Mutating an antibody Fv against a plasmid stabilization system protein

The target was a plasmid stabilization system protein from Hyphomicrobiales.

Target sequence: MQQLPVYYLREALSDIENIFAYVLKQSQSAVVAIRFVERIYNRCEKIGNAPSGGVKRDDLAQGIRLVPFEKTAVILYRIENQTVQITNIFAGGRDYAAILRHKENDDPV

Starting heavy (HC) and light (LC) variable domains, each numbered sequentially: VH: QVQLVQSGAEVRKPGASTKVSCKASGYTFTDYPMHWVRQAPGQGLEWMGIIYPSDGKTTYAQKLQGRVTMTRDTSTSTVYMELSSLRSEDTAVYYCARDLQNSDVITLEAAYWGQGTLVTVSS VL: QSVLTQPSSVSGTPGQRVTISCSGSSSIFLLYQMNWYQQLPGTAPKLLIYGNNFRASGVPDRFSGSKSGTSASLAISGLQSEDEADYYCAASDGILEIVVFGGGTKLTVL

Here is the predicted structure of the unmutated complex.
């Protein structure tokens, strides 16, 4: 079984940073927030072990796959150039379909 | 074939500035970030910063913030690192190094290295 | 004082398996990816391992990397005299867009 390296698009890292800030504020604990982000990174690493395992969601964006994370979030990724590329992480009931449609409409090219 | 060729060795006095160049060839210059890394004699590697040649965006090591400036010239496929207010502890070999992956993903993996440029700061 | 701690030296004999450790501080979401570099005397560094455990092009499979939490390890099996070099771990922090190097480990082949 071929393992692929896992990389992050800039927006995915911004999503992780926002999730960290939210958990820090809600828990009032850096330890809780750090451990939550660790679990996100660990789940992303597991995608690299079985890259074809995510649900295809070409309806959201061309080539996008999705895996759930802890029943409250979704991790979106694509497979490109023999790498897993994490594109977004949406949490807490966010309407990620609407968010993704808005961003595609804003692309000038 | 990726090739990074740096400018020659320099000797500077304390308080002066130095500007090291790194000319890239063998790939699309604007597609890949460029790191700068230095190594003082007998010491380990120290990351200085990264420049994205497409738009010139930079991120510098906090220790060097305010003294380092990285620029590029896309017409000559060349990046530059300028270090000001030189001190004796800035004596080092300065390397440019290209990232492994293109700029669409954040990898920060210094894969292809220039030959190094010795900058000596002495009074 | 490096955020990443490596032993200053490690030694082994030809054919032996050696490991080089790399331990990070508790600033943990900053260290999502560990890389390893080899530096032979008088030369520029060479990327050995990227993405925690992937070998760079041309690197023999007797070199392997692993990561657990904020700790990483480089293993060299079948040690050879040409493996005598300095070895650096590095962590990439994609949010801050920075790289941090460990202090380096000198490997001596006896």
């Amino acid at each position: 079984m071929q393992q692929l390296p896992v990389y992050y698009l800039r927006e995915a890292l911004s999503d992780i940073e926002n999730i960290f800030a939210y958990v820090l504020k809600q828990s009032q604990s850096a330890v809780v927030a750090i451990r939550f982000v660790e679990r996100i990174y660990n789940r992303c690493e597991k995608i690299g072990n079985a890259p074809s395992g995510g649900v295809k969601r070409d309806d959201l964006a061309q080539g996008i796959r999705l895996v759930p994370f802890e029943k409250t979030a979704v991790i979106l990724y694509r497979i490109e150039n023999q790498t897993v590329q994490i594109t977004n992480i949406f949490a807490g009931g966010r309407d990620y379909a609407a968010i993704l449609r808005h961003k595609e409409n804003d692309d000038p090219v | 074939q990726v090739q990074l060729v740096q400018s020659g060795a320099e000797v500077r006095k304390p308080g002066a500035s130095t500007k090291v160049s790194c000319k890239a060839s063998g790939y699309t210059f604007t597609d890949y970030p460029m790191h700068w890394v230095r190594q003082a004699p007998g010491q380990g590697l120290e990351w200085m910063g990264i420049i994205y040649p497409s738009d010139g965006k930079t991120t510098y090591a906090q220790k060097l913030q305010g003294r380092v400036t990285m620029t590029r010239d896309t017409s000559t496929s060349t990046v530059y690192m300028e270090l000001s207010s030189l001190r004796s502890e800035d004596t080092a070999v300065y390397y440019c190094a290209r990232d492994l992956q293109n700029s669409d993903v954040i990898t920060l993996e210094a894969a292809y290295w220039g030959q190094g440029t010795l900058v000596t700061v002495s009074s | 004082q490096s955020v990443l701690t490596q032993p200053s030296s490690v030694s082994g004999t030809p054919g032996q398996r050696v490991t080089i450790s790399c331990s990070g501080s508790s600033s943990i979401f900053l260290l999502y990816q560990m890389n390893w570099y080899q530096q032979l005397p008088g030369t520029a560094p060479k990327l050995l391992i990227y993405g925690n455990n992937f070998r760079a092009s041309g690197v023999p499979d007797r070199f392997s990397g692993s990561k657990s939490g904020t700790s990483a390890s480089l293993a060299i099996s079948g040690l050879q005299s040409e493996d005598e070099a300095d070895y650096y771990c590095a962590a990439s922090d994609g949010i801050l867009e920075i790289v941090v190097f460990g202090g380096g480990t000198k490997l001596t082949v006896l």

All structures, and all gains or losses in binding, were computed rather than measured.

Design 1 changed HC Q to I at position 101 and LC F to Y at position 54. As a result, predicted affinity fell sharply. HC Q101 had hydrogen-bonded to target Y7, which isoleucine's side chain cannot do, and LC F54 had rested on target Q3, L4 and P5. No reliable pose emerged to show either new residue's contacts.

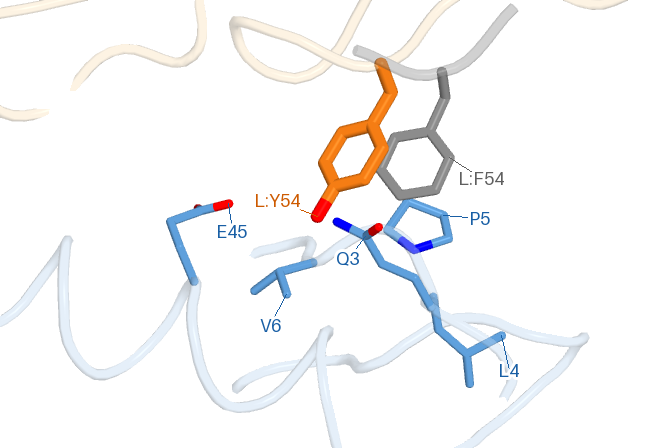
LC F to Y at position 54, with the old side chain gray, the new one orange, and target Q3 to V6 and E45 blue. In every panel, a dashed line is a polar contact in that particular model; the discussion ignores those that don't recur across predictions.

Design 2 combined HC Y to F at position 52 and K to Q at 57 with LC F to L at 54 and E to N at 97. Binding was predicted to be far weaker than at the start, with no dependable pose. Replacing HC K57 removed a positive charge near target R10, but replacing LC E97 gave up a salt bridge to that arginine, possibly a greater cost.

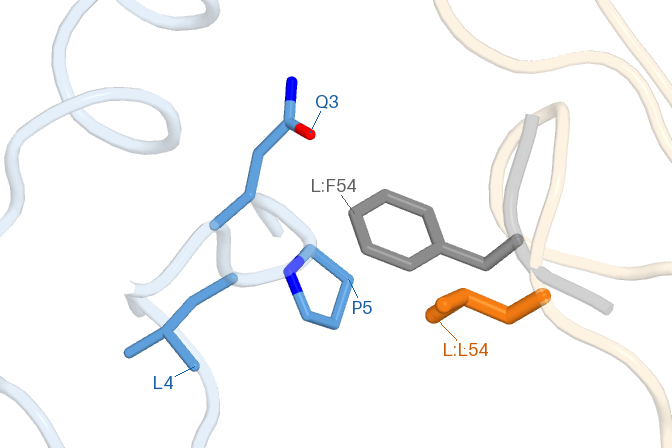
LC F to L at position 54, beside target Q3, L4 and P5.

Design 3 changed LC F to Y at position 54 and I to E at 95. The model indicated a greatly weakened interface and could not place the antibody reliably. LC I95 had lain against target L13 and E17, so glutamate may have been unwelcome beside a hydrophobic residue and another acid.

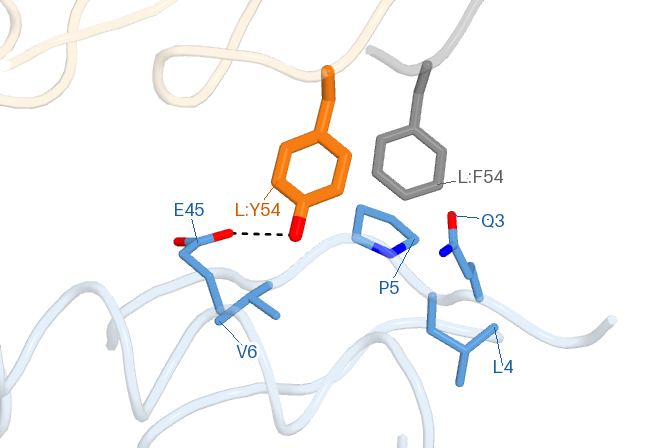
LC F to Y at position 54, near target Q3 to V6 and E45.

Design 4 changed LC F to I at position 29 and N to R at 52. Predicted affinity held about level, and the starting design was kept. The pose shifted: LC I29 lost phenylalanine's packing with target F20 and V37, while LC R52 settled against target E45, which asparagine had only grazed. Gains and losses may have cancelled.

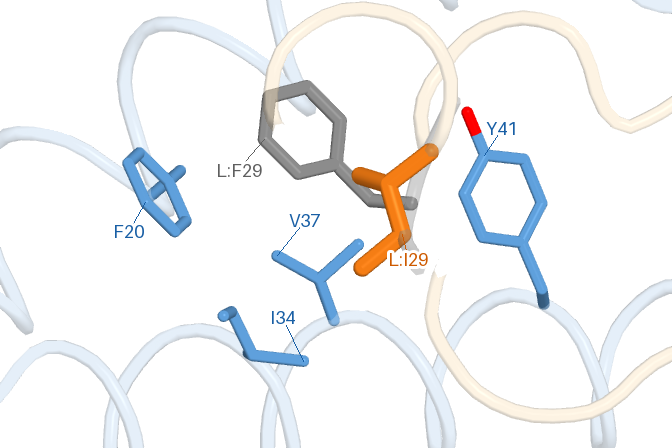
LC F to I at position 29, with target F20, I34, V37 and Y41.

Design 5 joined HC E to D at position 109 with LC S to N at 26, I to L at 28 and F to M at 54. Computed binding was far below that of the start. HC E109 had hydrogen-bonded to target Y7, and the shorter aspartate might not reach, but without a trustworthy pose the cause remained open.

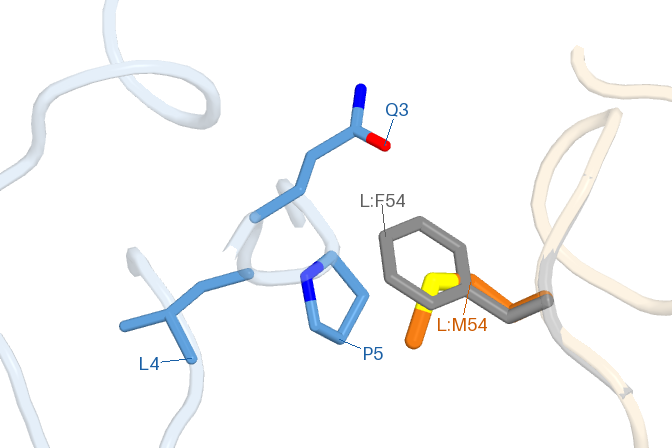
LC F to M at position 54, laid onto the earlier design's pose beside target Q3, L4 and P5.

Design 6 changed HC I to L at position 106 and LC I to V at position 95. The modelled interface weakened greatly, leaving no convincing pose. Both isoleucines had touched target L13, and HC I106 had made a backbone hydrogen bond with target Y8. Since both replacements were hydrophobic too, shape probably mattered.

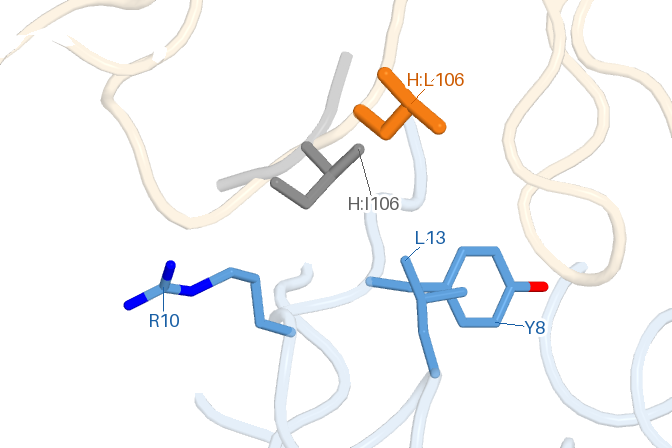
HC I to L at position 106, with target Y8, R10 and L13.

Design 7 combined HC T to L at position 107 with LC F to W at 54, I to Y at 95 and E to Y at 97. Expected affinity dropped steeply as a result. Four larger side chains may have crowded the interface, and the acid paired with target R10 was gone, although the pose was too uncertain to interpret.

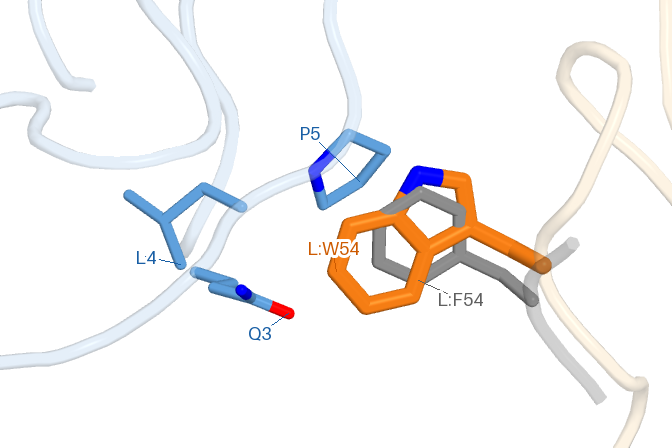
LC F to W at position 54, beside target Q3, L4 and P5.

Design 8 changed HC T to I at position 107 and LC F to Y at position 54. The prediction was much weaker binding than the start, again without a settled pose. HC T107 had sat against target Y7, where isoleucine, bulkier and lacking a hydroxyl, perhaps fitted poorly.

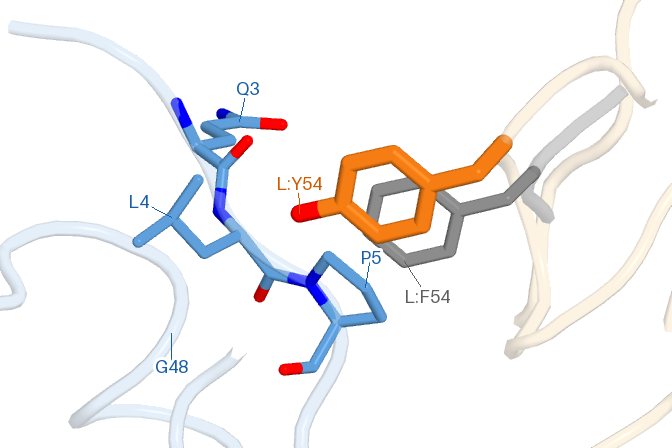
LC F to Y at position 54, with target Q3, L4, P5 and G48.

Design 9 combined HC T to S at position 107 with LC L to I at 30, N to K at 53 and F to Y at 54. The model indicated a stronger interface, making this the best design so far, and all four mutations were carried forward.

In a shifted pose, LC I30 met the hydrophobic target residues F20, I34 and V37, whereas leucine had made no stable contact. LC K53 traded asparagine's hydrogen bond to target Q3 for a salt bridge with target E45. LC Y54 stayed on target P5 and hydrogen-bonded to the backbone of target V6, while HC S107 remained against target Y7. LC Y54 had also appeared in three poor designs, so the accompanying mutations apparently mattered.

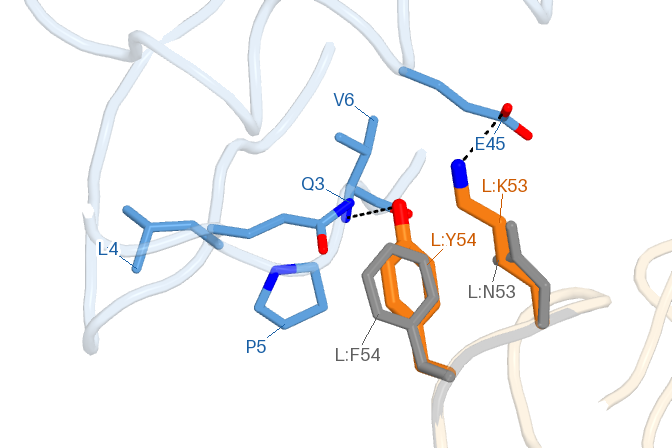
LC F to Y at position 54 and N to K at 53, near target Q3 to V6 and E45, with the old binder laid onto the new pose.

Design 10 changed HC L to V at position 100 and LC G to A at position 94. Predicted affinity consequently fell far below that of design 9. LC A94 gained a backbone hydrogen bond to target R10, but HC V100 lost leucine's faint contact with target Y7, and HC E109 stopped packing against that ring. Loosening around it may have outweighed the new bond.

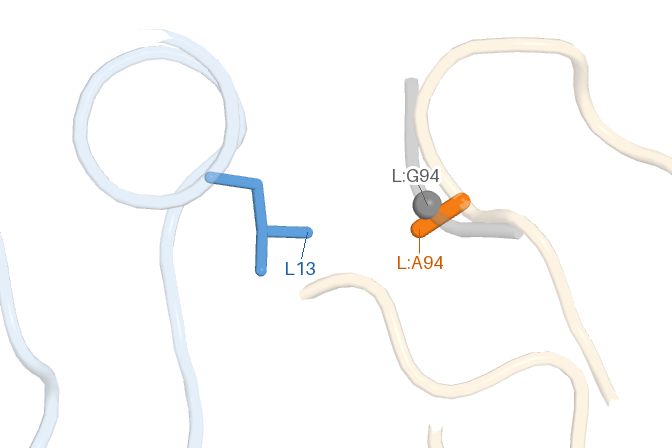
LC G to A at position 94, beside target L13.

Design 11 changed HC S to Y at position 107 and LC N to I at position 52. Binding was computed to be weaker than for design 9. HC Y107 kept the contact with target Y7 and bonded to the backbone of target Y8, while LC I52, like asparagine, only brushed target E45. Nearby, HC D104 gained a salt bridge to target R10 as HC V105 and I106 lost some earlier packing. These mixed changes did not clearly explain the decline.

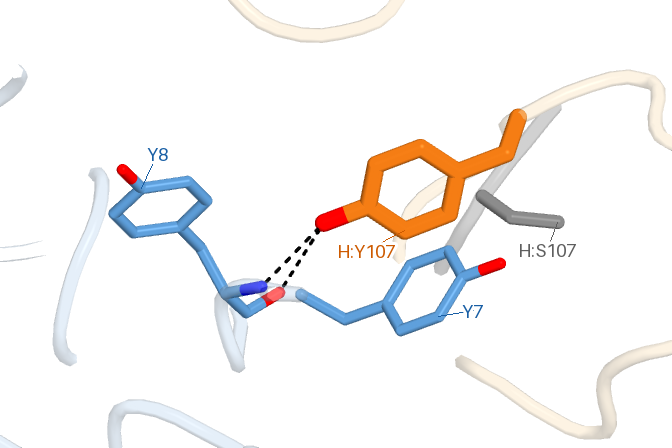
HC S to Y at position 107, with target Y7 and Y8.

Design 12 changed LC S to N at position 27, Y to F at 50, Y to V at 54 and I to V at 95. The model predicted a much weaker interface than in design 9. LC V54 lost tyrosine's hold on target P5 and V6, and LC V95 kept target E17 but lost L13. The valines may have been too short, despite added packing from LC N27 and F50.

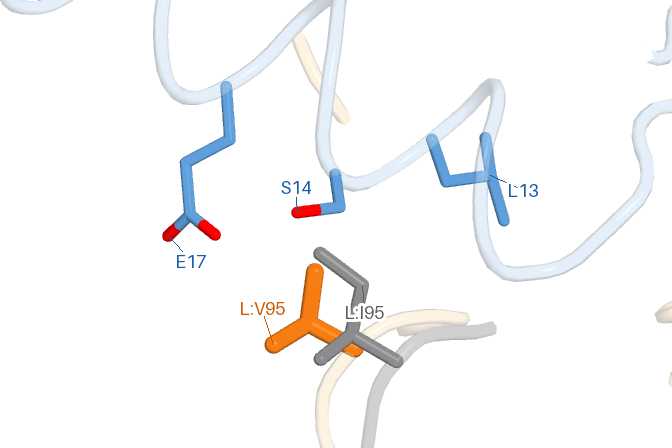
LC I to V at position 95, with target L13, S14 and E17.

Design 13 changed LC L to F at position 31 and G to I at 94. Expected affinity stayed about the same, so design 9 was retained. LC I94 packed against target Y8 and L13, where glycine had offered little. LC F31, however, lay on target V37 and Y41, giving up leucine's contacts with target I16, E17 and F20, which possibly offset that gain.

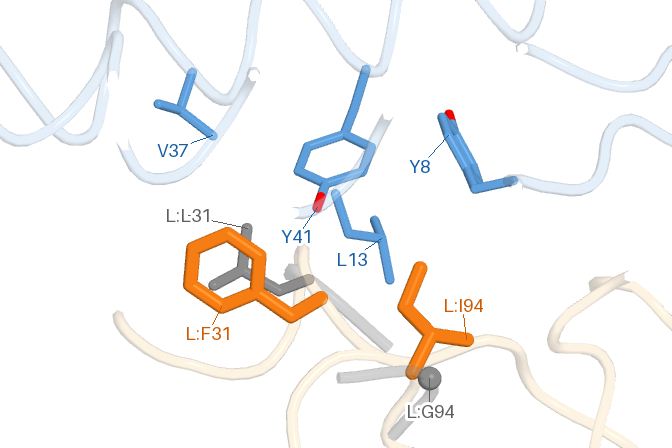
LC L to F at position 31 and G to I at 94, near target Y8, L13, V37 and Y41, with the old binder laid onto the new pose.

Design 14 changed HC I to V at position 106 and LC I to L at position 95. Predicted binding improved over design 9, and both mutations were kept. LC L95 preserved the contacts with target L13 and E17, added S14, and made a backbone hydrogen bond to target R10. HC V106 only skimmed that arginine, which isoleucine had packed against. The contacts suggested a better fit for leucine, though neither mutation was tested alone.

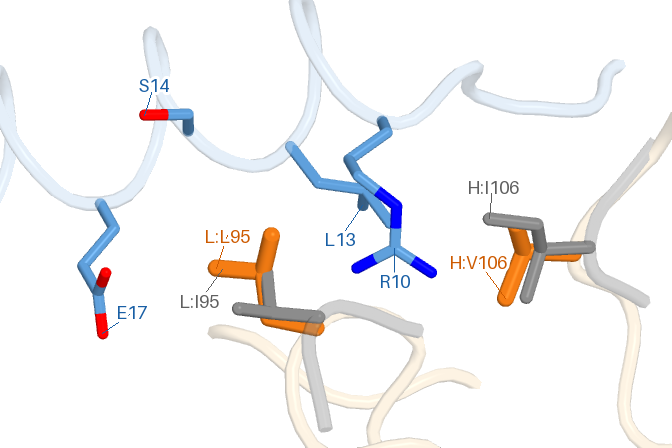
LC I to L at position 95 and HC I to V at position 106, with target R10, L13, S14 and E17.

Design 15 changed HC V to S at position 105 and LC Y to T at position 54. The modelled interface was far weaker than in design 14, with no credible pose. HC V105 had covered target Y7 and LC Y54 had covered target P5, and small polar replacements probably offered too little surface.

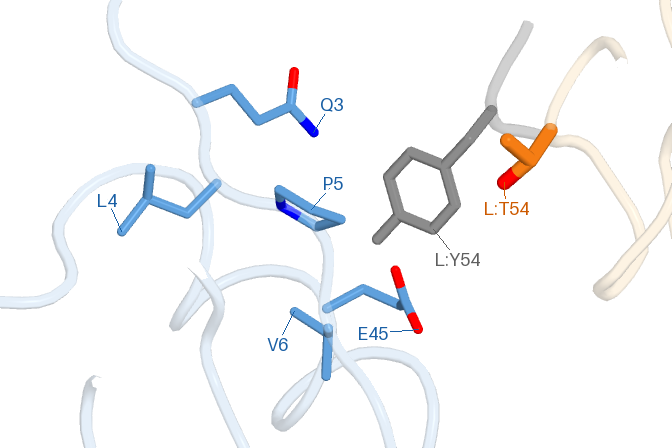
LC Y to T at position 54, near target Q3 to V6 and E45.

Design 16 changed LC Y to V at position 32 and G to L at 94. As a result, predicted affinity rose above that of design 14, and both mutations were kept. LC V32 made a backbone hydrogen bond to target Y41, which tyrosine had scarcely touched, while LC I30 lost its own. LC L94 packed against target Y8 and L13, plausibly filling space left by glycine. Isoleucine had done likewise in design 13 without a net gain, so this packing could not take sole credit. Elsewhere, HC Y52 hydrogen-bonded to target R10, and HC V106 restored the backbone pairing with target Y8.

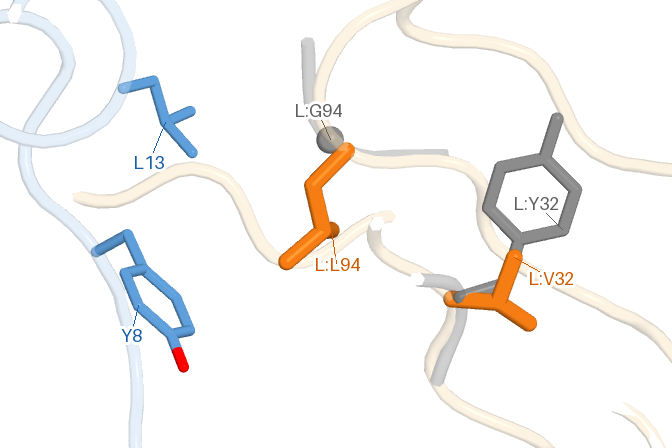
LC G to L at position 94 and Y to V at 32, with target Y8 and L13 and the old binder laid onto the new pose.

Design 16 was the best overall, predicted to bind far better than the start: VH: QVQLVQSGAEVRKPGASTKVSCKASGYTFTDYPMHWVRQAPGQGLEWMGIIYPSDGKTTYAQKLQGRVTMTRDTSTSTVYMELSSLRSEDTAVYYCARDLQNSDVVSLEAAYWGQGTLVTVSS VL: QSVLTQPSSVSGTPGQRVTISCSGSSSIFILVQMNWYQQLPGTAPKLLIYGNKYRASGVPDRFSGSKSGTSASLAISGLQSEDEADYYCAASDLLLEIVVFGGGTKLTVL

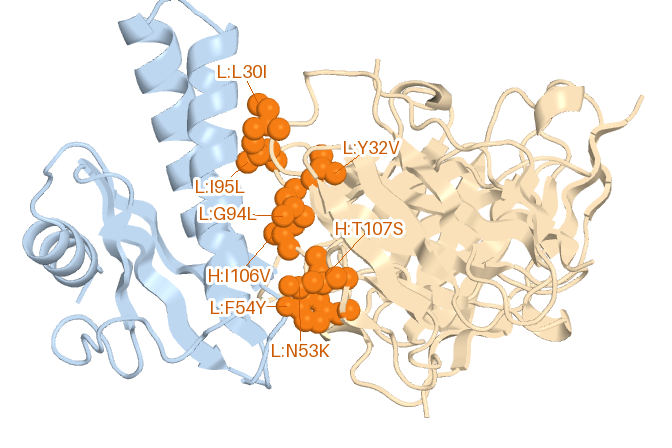
The final complex, with the target pale blue, the binder pale orange and side chains differing from the start as orange spheres.

Overall, the predictions favored aliphatic side chains against the target's helices: LC I30 on target F20, I34 and V37, LC L94 on target L13 and neighboring strand residue Y8, and LC L95 on target L13, I16 and E17. Around target Y7, they favored hydrogen bonds from HC Q101 and E109 and compact packing from HC V105 and S107, with HC V106 pairing to the strand's backbone. They also favored an aromatic ring at LC position 54 over target P5, and acidic LC E97 opposite target R10. LC K53 ended up bonded to target N49, so its earlier salt bridge appeared dispensable.

Because mutations always came in groups, the warnings were tentative. The predictions disfavored designs with nonaromatic residues at LC 54, valine, glutamate or tyrosine at LC 95, bulky residues at HC 107, or the loss of polar partners for target Y7 and R10.